The target was a ribbon-helix-helix domain-containing protein from Alphaproteobacteria: MTKLVNKVLFINNRRTSMRLCLTEWKLVDEICKNEHIARNDFIELIENSNSSGLGLTYYTRLFVMLYFYNKSPLGRIKTRRHGIGCQSFVSEIITEMSSSHAA

The starting design was a 93-residue minibinder: SSLEEIEEEFYELLEEFQQAIEAVEENGEDDWEDLHESLERLLAFLQEVTEQMSSSSSSSEEFKKVVEKMFDEAADPFLAFLEVYAEYAKKQS

Backbone model:
């Protein structure tokens, strides 16, 4: 049975809550560790890029799935990047997810 | 595509992904490329549906509920993939 864990985050100068299962929270924390970004800042990036009709939780799940898919060792177009610049790995995934709507 | 066609395609992709996970659990790394490709197709589909929602000036509540259901249902198979991936990574190191 997958149990959801609620966590309160402070993003974009407000409190918000997200419900993910424990393993999904561990994945979020792994991304944050790998990419040297605080959890609140990470989720804030996802929220600010979200021009879809999906809620924050579902958009975050999409990012997490794409992140680990692209980090898989059998990826054919696999680019290892460092840092959080314009062309960082996180930035590339976010750009793909939120294309055209940023304008 | 109609909502019914979207749901049907999702469940076909999800089933292929689940079967690919089971194949790697049974046969190991020989089937890993097929697993990775099945996940790629599932993720490409979820991205496309998400883009359809973002391009609509008013998406229906029914469409949104179907998409959210698909993400809810993909969660456990994706976690199973990560367990298989973790085993693969251990063998590579």
């Amino acid at each position: 049975m997958t149990k959801l864990v609620n966590k309160v985050l402070f993003i974009n100068n407000r409190r918000t809550s997200m419900r993910l299962c424990l393993t999904e929270w561990k994945l979020v924390d792994e991304i944050c560790k790998n990419e040297h970004i605080a959890r609140n800042d990470f989720i804030e990036l996802i929220e600010n890029s979200n021009s879809s009709g999906l809620g924050l939780t579902y958009y975050t799940r999409l990012f997490v799935m794409l992140y680990f898919y692209n980090k898989s060792p059998l990826g054919r177009i696999k680019t290892r990047r460092h840092g959080i610049g314009c062309q960082s790995f996180v930035s590339e995934i976010i750009t793909e997810m939120s294309s055209s709507h940023a304008a | 595509s109609s909502l019914e066609e979207i749901e049907e395609e999702f469940y076909e992709l999800l089933e292929e992904f689940q079967q690919a996970i089971e194949a790697v659990e049974e046969n190991g790394e020989d089937d890993w490329e097929d697993l990775h490709e099945s996940l790629e197709r599932l993720l490409a589909f979820l991205q496309e549906v998400t883009e359809q929602m973002s391009s609509s000036s008013s998406s229906s509540e029914e469409f949104k509920k179907v998409v959210e259901k698909m993400f809810d249902e993909a969660a456990d198979p994706f976690l199973a993939f990560l367990e298989v991936y973790a085993e693969y990574a251990k063998k590579q190191s």

The binder met the target through its second and third helices. At the center of the site, binder Leu39, Leu43, Phe71 and Phe78 covered a hydrophobic helical surface that included target Leu62, Met65, Leu66 and Tyr69. Target loops around Leu54 and Pro73 flanked this surface, and binder Asp72 formed a salt bridge with target Arg61. All complexes described here were computed models, and all binding outcomes were predictions drawn from them rather than measurements. Each round applied a set of swaps to the running best, initially the starting design.

Round 1 made E40L and S54T in helix 2. Binder Glu40 had hydrogen-bonded to target Tyr69, and binder Ser54 had rested against target Ser52. The variant was predicted to bind worse. Both new side chains kept their packing partners, but leucine could not make the hydrogen bond, a plausible source of the decline.

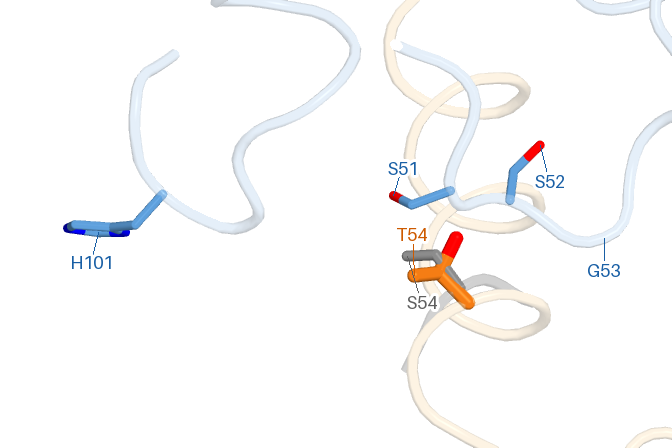
S54T beside target Ser51, Ser52, Gly53 and His101, with the old side chain in gray, the new one in orange and target residues in blue. These views use one predicted model apiece and draw its polar contacts as dashes; the description keeps to bonds found in a majority of the models.

Round 2 combined S55H, K64F and Y85N. Binder Ser55 had no stable partner, Lys64 had grazed target Gly53, and binder Tyr85 had lain against target Ser72 and Pro73 while hydrogen-bonding to the Lys71 backbone. Predicted binding was worse. The new asparagine made no lasting contact, and binder Asp72 lost its hydrogen bond to target Tyr58. Some central packing also disappeared, so the cost may have arisen away from the swapped positions.

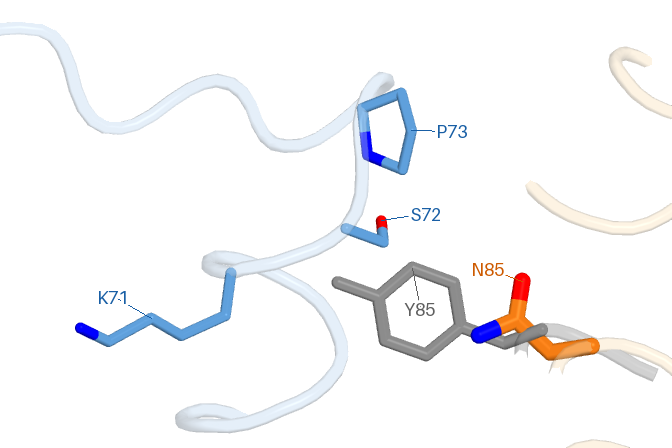
Y85N with target Lys71, Ser72 and Pro73.

Round 3 introduced H36F, M53D and Y85P. Binder His36 had contacted target Tyr69, Ser72 and Leu74, while binder Met53 had covered target Gly53 and Leu54. This design was predicted to bind far worse, and its placement on the target was unreliable. A proline within helix 3 and a charge beside a leucine were both plausible liabilities.

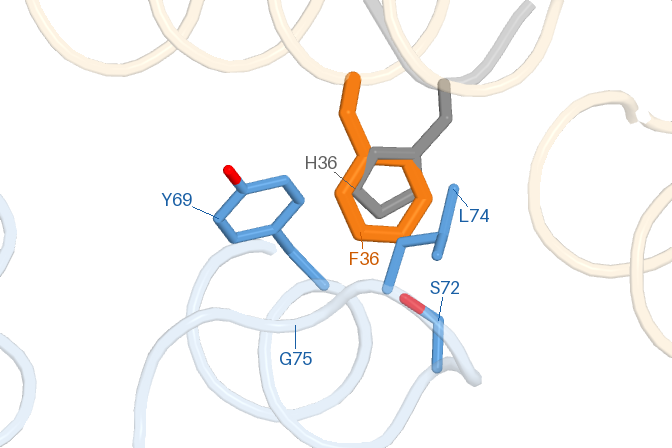
H36F among target Tyr69, Ser72, Leu74 and Gly75.

Round 4 tested Q47Y, E51R and E68A. Binder Gln47 and Glu68 had packed against target Leu66 and Tyr58, respectively, whereas binder Glu51 had no consistent partner. The prediction was for much worse binding. No dependable complex emerged, leaving the effects of added bulk and altered charge unresolved.

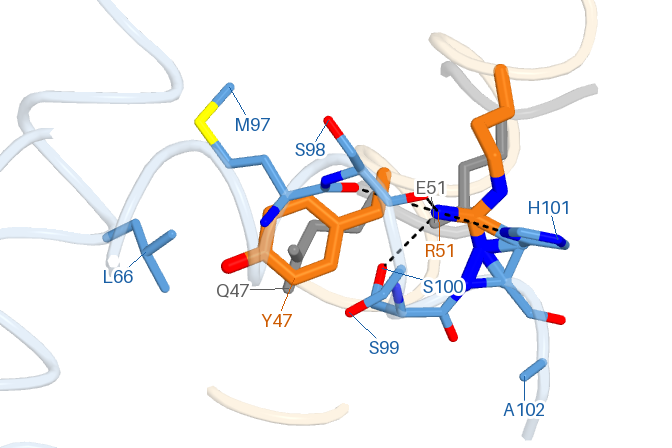
Q47Y and E51R near target Leu66 and the stretch from Met97 to Ala102.

In round 5, the swaps were E33A, D76E and F78Y. Binder Glu33 had brushed target Leu74, Asp76 had hydrogen-bonded to target Thr2, and binder Phe78 had sat against target Val64 and Met65. The variant was expected to bind worse. Binder Tyr78 kept the packing and added a hydrogen bond to the target Met65 backbone, but the bond to Thr2 was lost. That loss, or the cost of burying a hydroxyl, may have outweighed the gain.

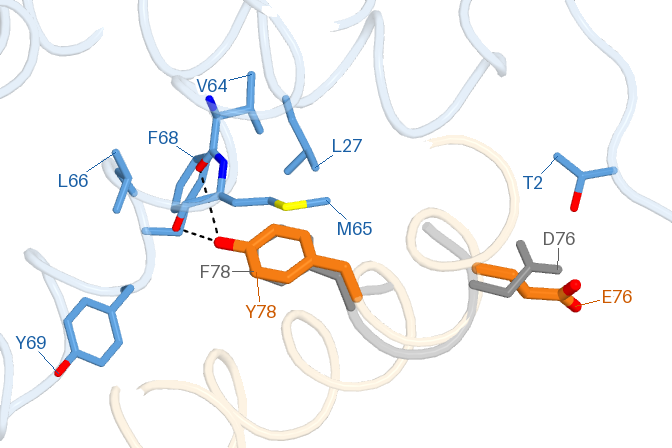
F78Y and D76E with target Thr2, Val64, Met65 and Phe68.

Round 6 paired K64I with Y85S in helix 3, replacing the lysine near target Gly53 and the tyrosine beside target Lys71 to Pro73. Predicted binding was essentially unchanged, and the swaps were not kept. Neither new residue held a steady contact, which suggested that binder Tyr85 was dispensable despite its hydrogen bond and packing.

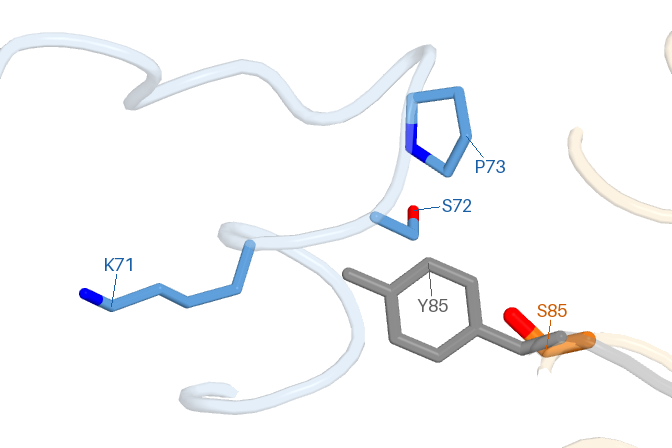
Y85S beside target Lys71, Ser72 and Pro73.

Round 7 made S55L, F78P and Y85A, changing a serine without a partner and the aromatic rings that met target Met65 and Pro73. Binding was predicted to be far worse, with no reliable docking arrangement. Given round 6, F78P was the likeliest cause, since proline removes a large hydrophobic surface and tends to disrupt a helix.

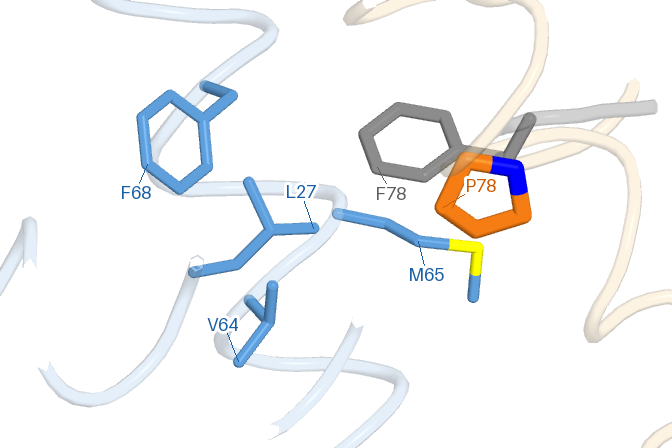
F78P among target Leu27, Val64, Met65 and Phe68.

Round 8 brought in L46D, K64E and V67H, at positions that had only lightly touched target Met65, Gly53 and Leu54, respectively. The design was predicted to bind much worse and could not be placed with confidence. Polar replacements for binder Leu46 and Val67 may have disturbed hydrophobic packing within the binder as well as at the interface.

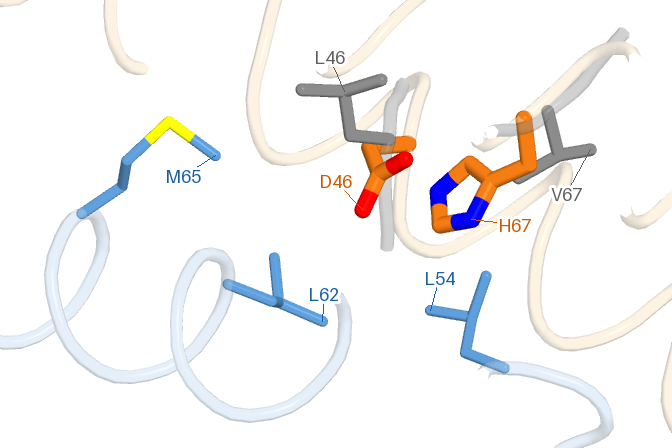
L46D and V67H laid onto the earlier design's pose, with target Leu54, Leu62 and Met65.

Round 9 combined L39R, S55P and D72E. Binder Leu39 had leaned on target Tyr69, Ser55 had no stable contact, and Asp72 had engaged target Tyr58 and Arg61. Predicted binding fell sharply, and the model offered no trustworthy contacts. An arginine on the hydrophobic face or a proline in helix 2 could have been responsible.

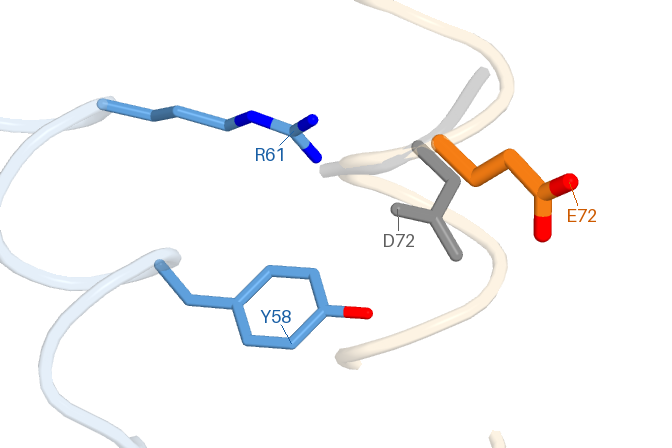
D72E superimposed on the earlier design's pose, beside target Tyr58 and Arg61.

Round 10 applied Q47Y, D76L and Y88M, whose original residues had contacted target Leu66, Thr2 and Pro73, respectively. This variant was predicted to bind worse. Binder Tyr47 reached target Met97 and hydrogen-bonded to the Glu96 backbone, but left Leu66. The hydrogen bond to target Thr2 and the packing from position 88 also disappeared, and the new contacts apparently did not compensate.

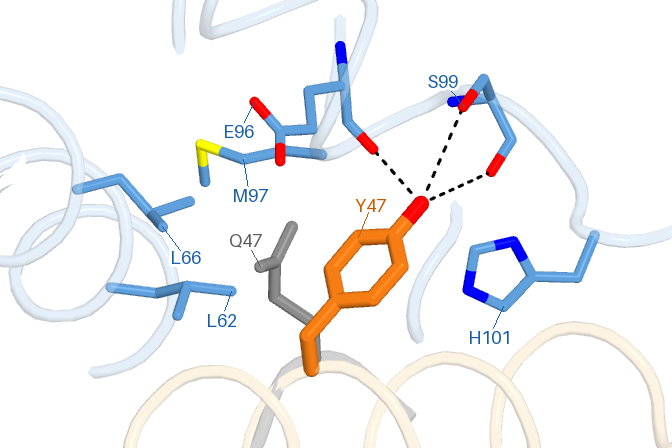
Q47Y with target Leu62, Leu66, Glu96 and Met97.

Round 11 tested H36E, L43F and Y85R. Binder His36 and Tyr85 had both met the target loop at Ser72, while binder Leu43 had nestled among target Met65, Leu66 and Tyr69. The model indicated worse binding. Binder Glu36 retained only target Leu74, and binder Phe43 lost target Leu66, although the arginine hydrogen-bonded to the target Phe68 backbone. A poorer fit along helix 2 was a reasonable explanation.

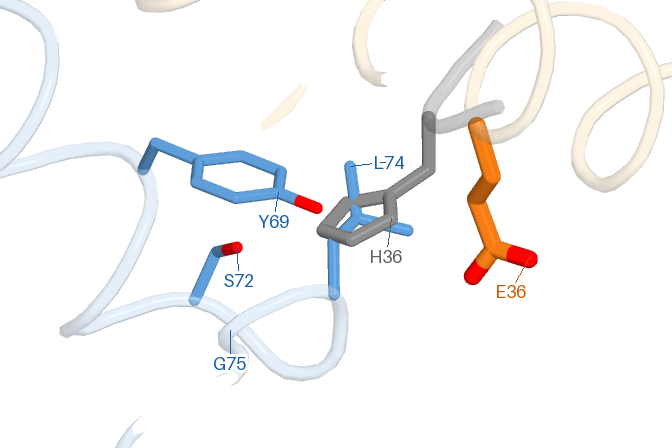
H36E near target Tyr69, Ser72, Leu74 and Gly75.

Round 12 made W32F, A44S and S54A in helix 2. Binder Trp32 and Ser54 had touched target Leu74 and Ser52, respectively, and binder Ala44 had no regular partner. The variant was predicted to bind about as well as the running best, which stayed in place. Phenylalanine and alanine preserved the packing, suggesting that neither the larger ring nor the hydroxyl was essential.

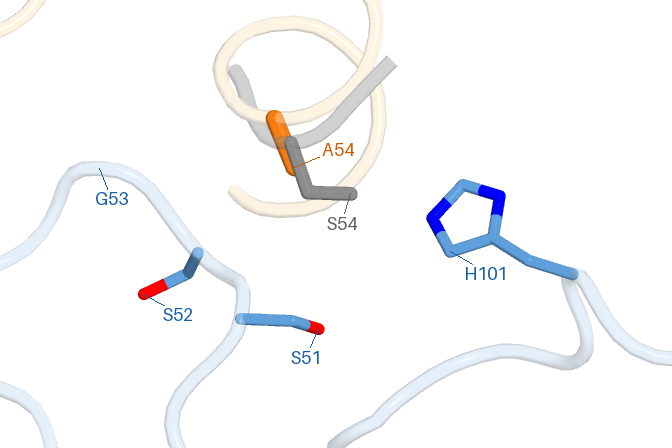
S54A beside target Ser51, Ser52, Gly53 and His101.

Round 13 introduced L46W, T50N and M53Y on successive turns of helix 2. Binder Leu46 had skimmed target Met65, while binder Thr50 and Met53 had both pressed against target Leu54. Far worse binding was predicted, and the complex was poorly defined. Large rings on either side of a polar asparagine may have crowded this hydrophobic patch.

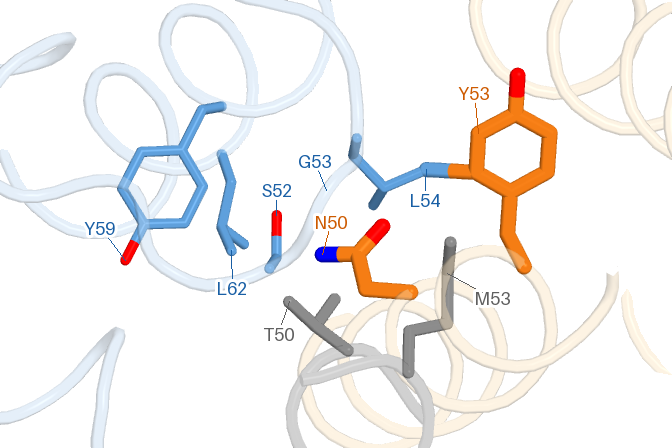
T50N and M53Y with target Gly53, Leu54, Tyr59 and Leu62.

Round 14 paired M53L with Y85A, replacing the methionine over target Gly53 and Leu54 and the tyrosine beside target Ser72 and Pro73. The design was predicted to bind better and became the running best, carrying both swaps forward. Binder Leu53 kept the methionine's partners, Ala85 made no steady contact, and Trp32 gained packing against target Ser72. The less flexible leucine may have fitted the loop at a lower cost, although its contribution was not isolated.

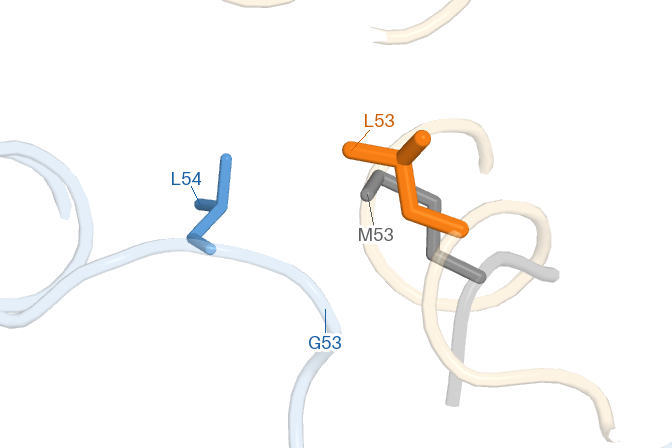
M53L next to target Gly53 and Leu54.

Round 15 applied E68R and A85E to this new design. Binder Glu68 had lain against target Tyr58, whereas the alanine had no partner. Predicted binding worsened. The arginine still met target Tyr58 and the new glutamate reached target Ser72, but binder Trp32 and Leu53 lost some loop packing. Those losses, or a positive charge in the vicinity of target Arg61, could have accounted for the result.

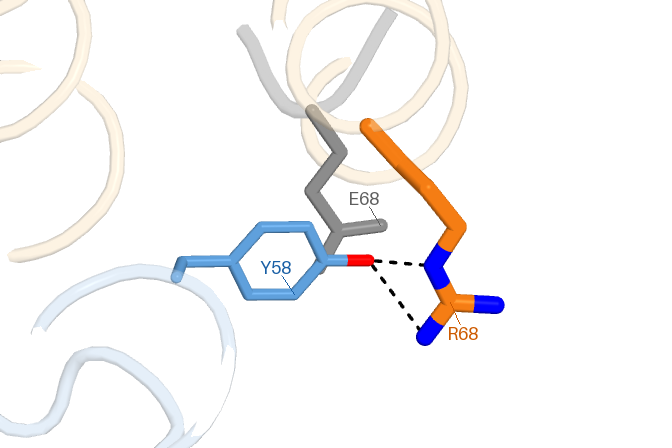
E68R beside target Tyr58.

Round 16 combined E51H, A75V and A89K. In the running best, binder Glu51 had packed against target Ser100 and His101, binder Ala75 had just reached target Glu24, and binder Ala89 had no lasting contact. The variant was predicted to bind better, and all three swaps were kept. Binder Val75 packed against target Glu24 and Arg61, binder Lys89 met target Pro73, and the histidine only grazed target His101. Valine may have filled space left by alanine, but the credit could not be divided.

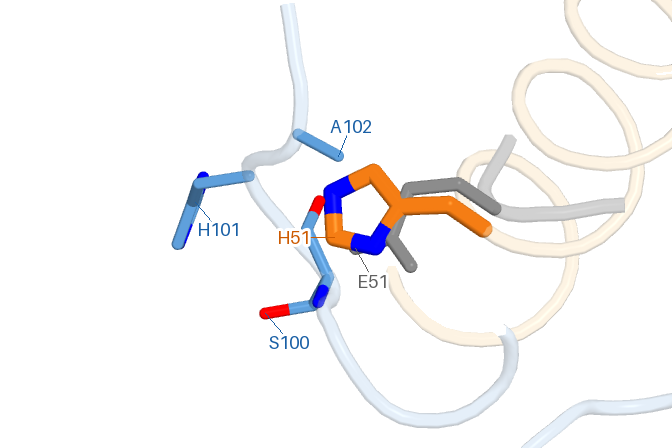
E51H with target Ser100, His101 and Ala102.

Round 17 tested E33I and D72Y. Binder Glu33 had rested on target Leu74, and binder Asp72 had retained its hydrogen bond to target Tyr58 and salt bridge to Arg61. The prediction was far worse binding. The isoleucine lost its footing on the target, the tyrosine made only glancing contacts, and binder Trp32 and Glu40 parted from target Pro73 and Arg76, respectively. A poorly accommodated ring and a loosened loop contact may both have contributed.

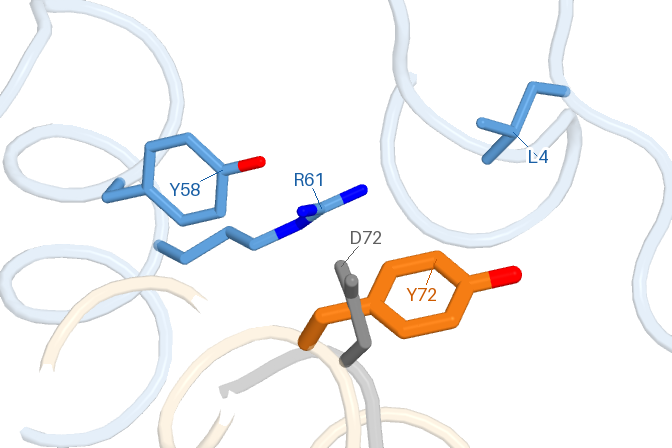
D72Y among target Leu4, Tyr58 and Arg61.

Round 18 made L39A, F71I and D72E. Binder Leu39 had touched target Tyr69, binder Phe71 had spanned target Leu54, Tyr58, Leu62 and Met65, and binder Asp72 had held target Tyr58 and Arg61. This design was predicted to bind better and became the running best. The alanine still met target Tyr69, the isoleucine kept target Leu54 and Tyr58, and the glutamate made only marginal contact. Elsewhere, binder Thr50 and Ala74 gained packing against target Leu62 and Met65, respectively, and binder Glu68 hydrogen-bonded to the target Gly55 backbone. Smaller side chains at 39 and 71 may have let the helices settle closer. The salt bridge appeared dispensable here, so its loss alone was unlikely to explain round 17.

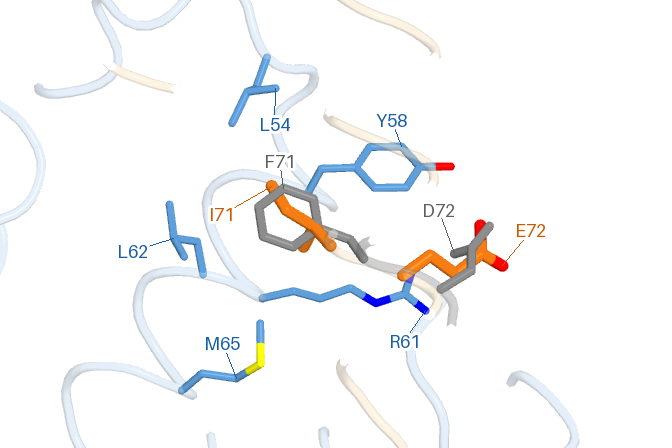
F71I and D72E with target Leu54, Tyr58, Arg61, Leu62 and Met65.

Round 19 introduced E48A, E68K and V75A. Binder Glu48 had hydrogen-bonded to target His101, binder Glu68 had engaged target Leu54, Gly55 and Tyr58, and binder Val75 had met target Glu24 and Arg61. The variant was predicted to bind worse and was set aside. The hydrogen bonds from both glutamates vanished, the new lysine kept only target Tyr58, and binder Ala75 scarcely reached the target. These losses probably outweighed a new hydrogen bond from binder Lys64 to the target Gly53 backbone.

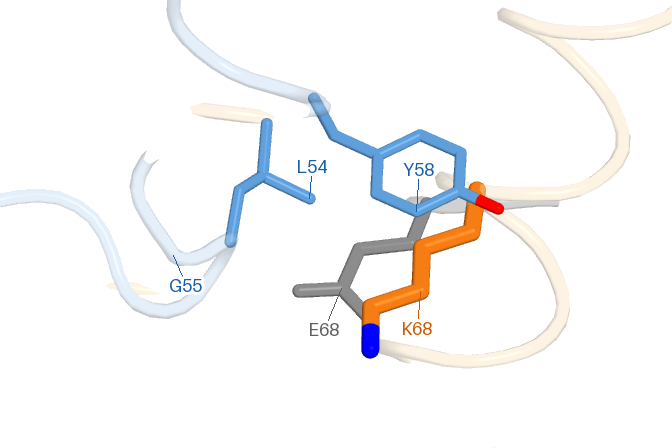
E68K near target Leu54, Gly55 and Tyr58.

The best design overall came from round 18 and carried L39A, E51H, M53L, F71I, D72E, A75V, Y85A and A89K. It was predicted to bind far better than the starting design, and its interface was modeled with confidence.

Its sequence was: SSLEEIEEEFYELLEEFQQAIEAVEENGEDDWEDLHESAERLLAFLQEVTHQLSSSSSSSEEFKKVVEKMIEEAVDPFLAFLEVAAEYKKKQS

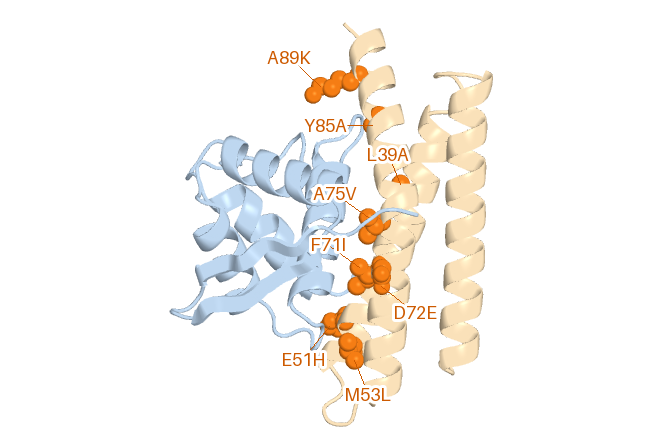
The whole final complex, with the target in pale blue, the binder in pale orange and side chains that differ from the start as orange spheres.

Overall, the predictions favored a hydrophobic face on intact helices. Binder Leu43, Phe78, Phe81 and Leu82 covered the target surface around Met65, Leu66, Phe68 and Tyr69, while the moderately sized binder Thr50, Leu53, Val67 and Ile71 gathered around target Leu54. Fit seemed to matter more than bulk, as the favored combinations had smaller side chains at binder positions 39 and 71 but a larger one at 75.

Around this center, the models favored polar residues that could also pack: binder His36 against target Tyr69 and the Pro73–Leu74 backbone, and binder Glu40, Glu48 and Glu68 toward target Arg76, His101 and the Gly55 backbone, respectively. Aromatic rings at binder positions 32 and 88 lined the target loop at Pro73, whereas position 85 needed no contact. The changes to avoid, each inferred from combined swaps, were prolines within the helices, charges at the hydrophobic binder positions 39, 46 and 53, a positive residue at 68, and large rings at 46, 47, 53 or 72.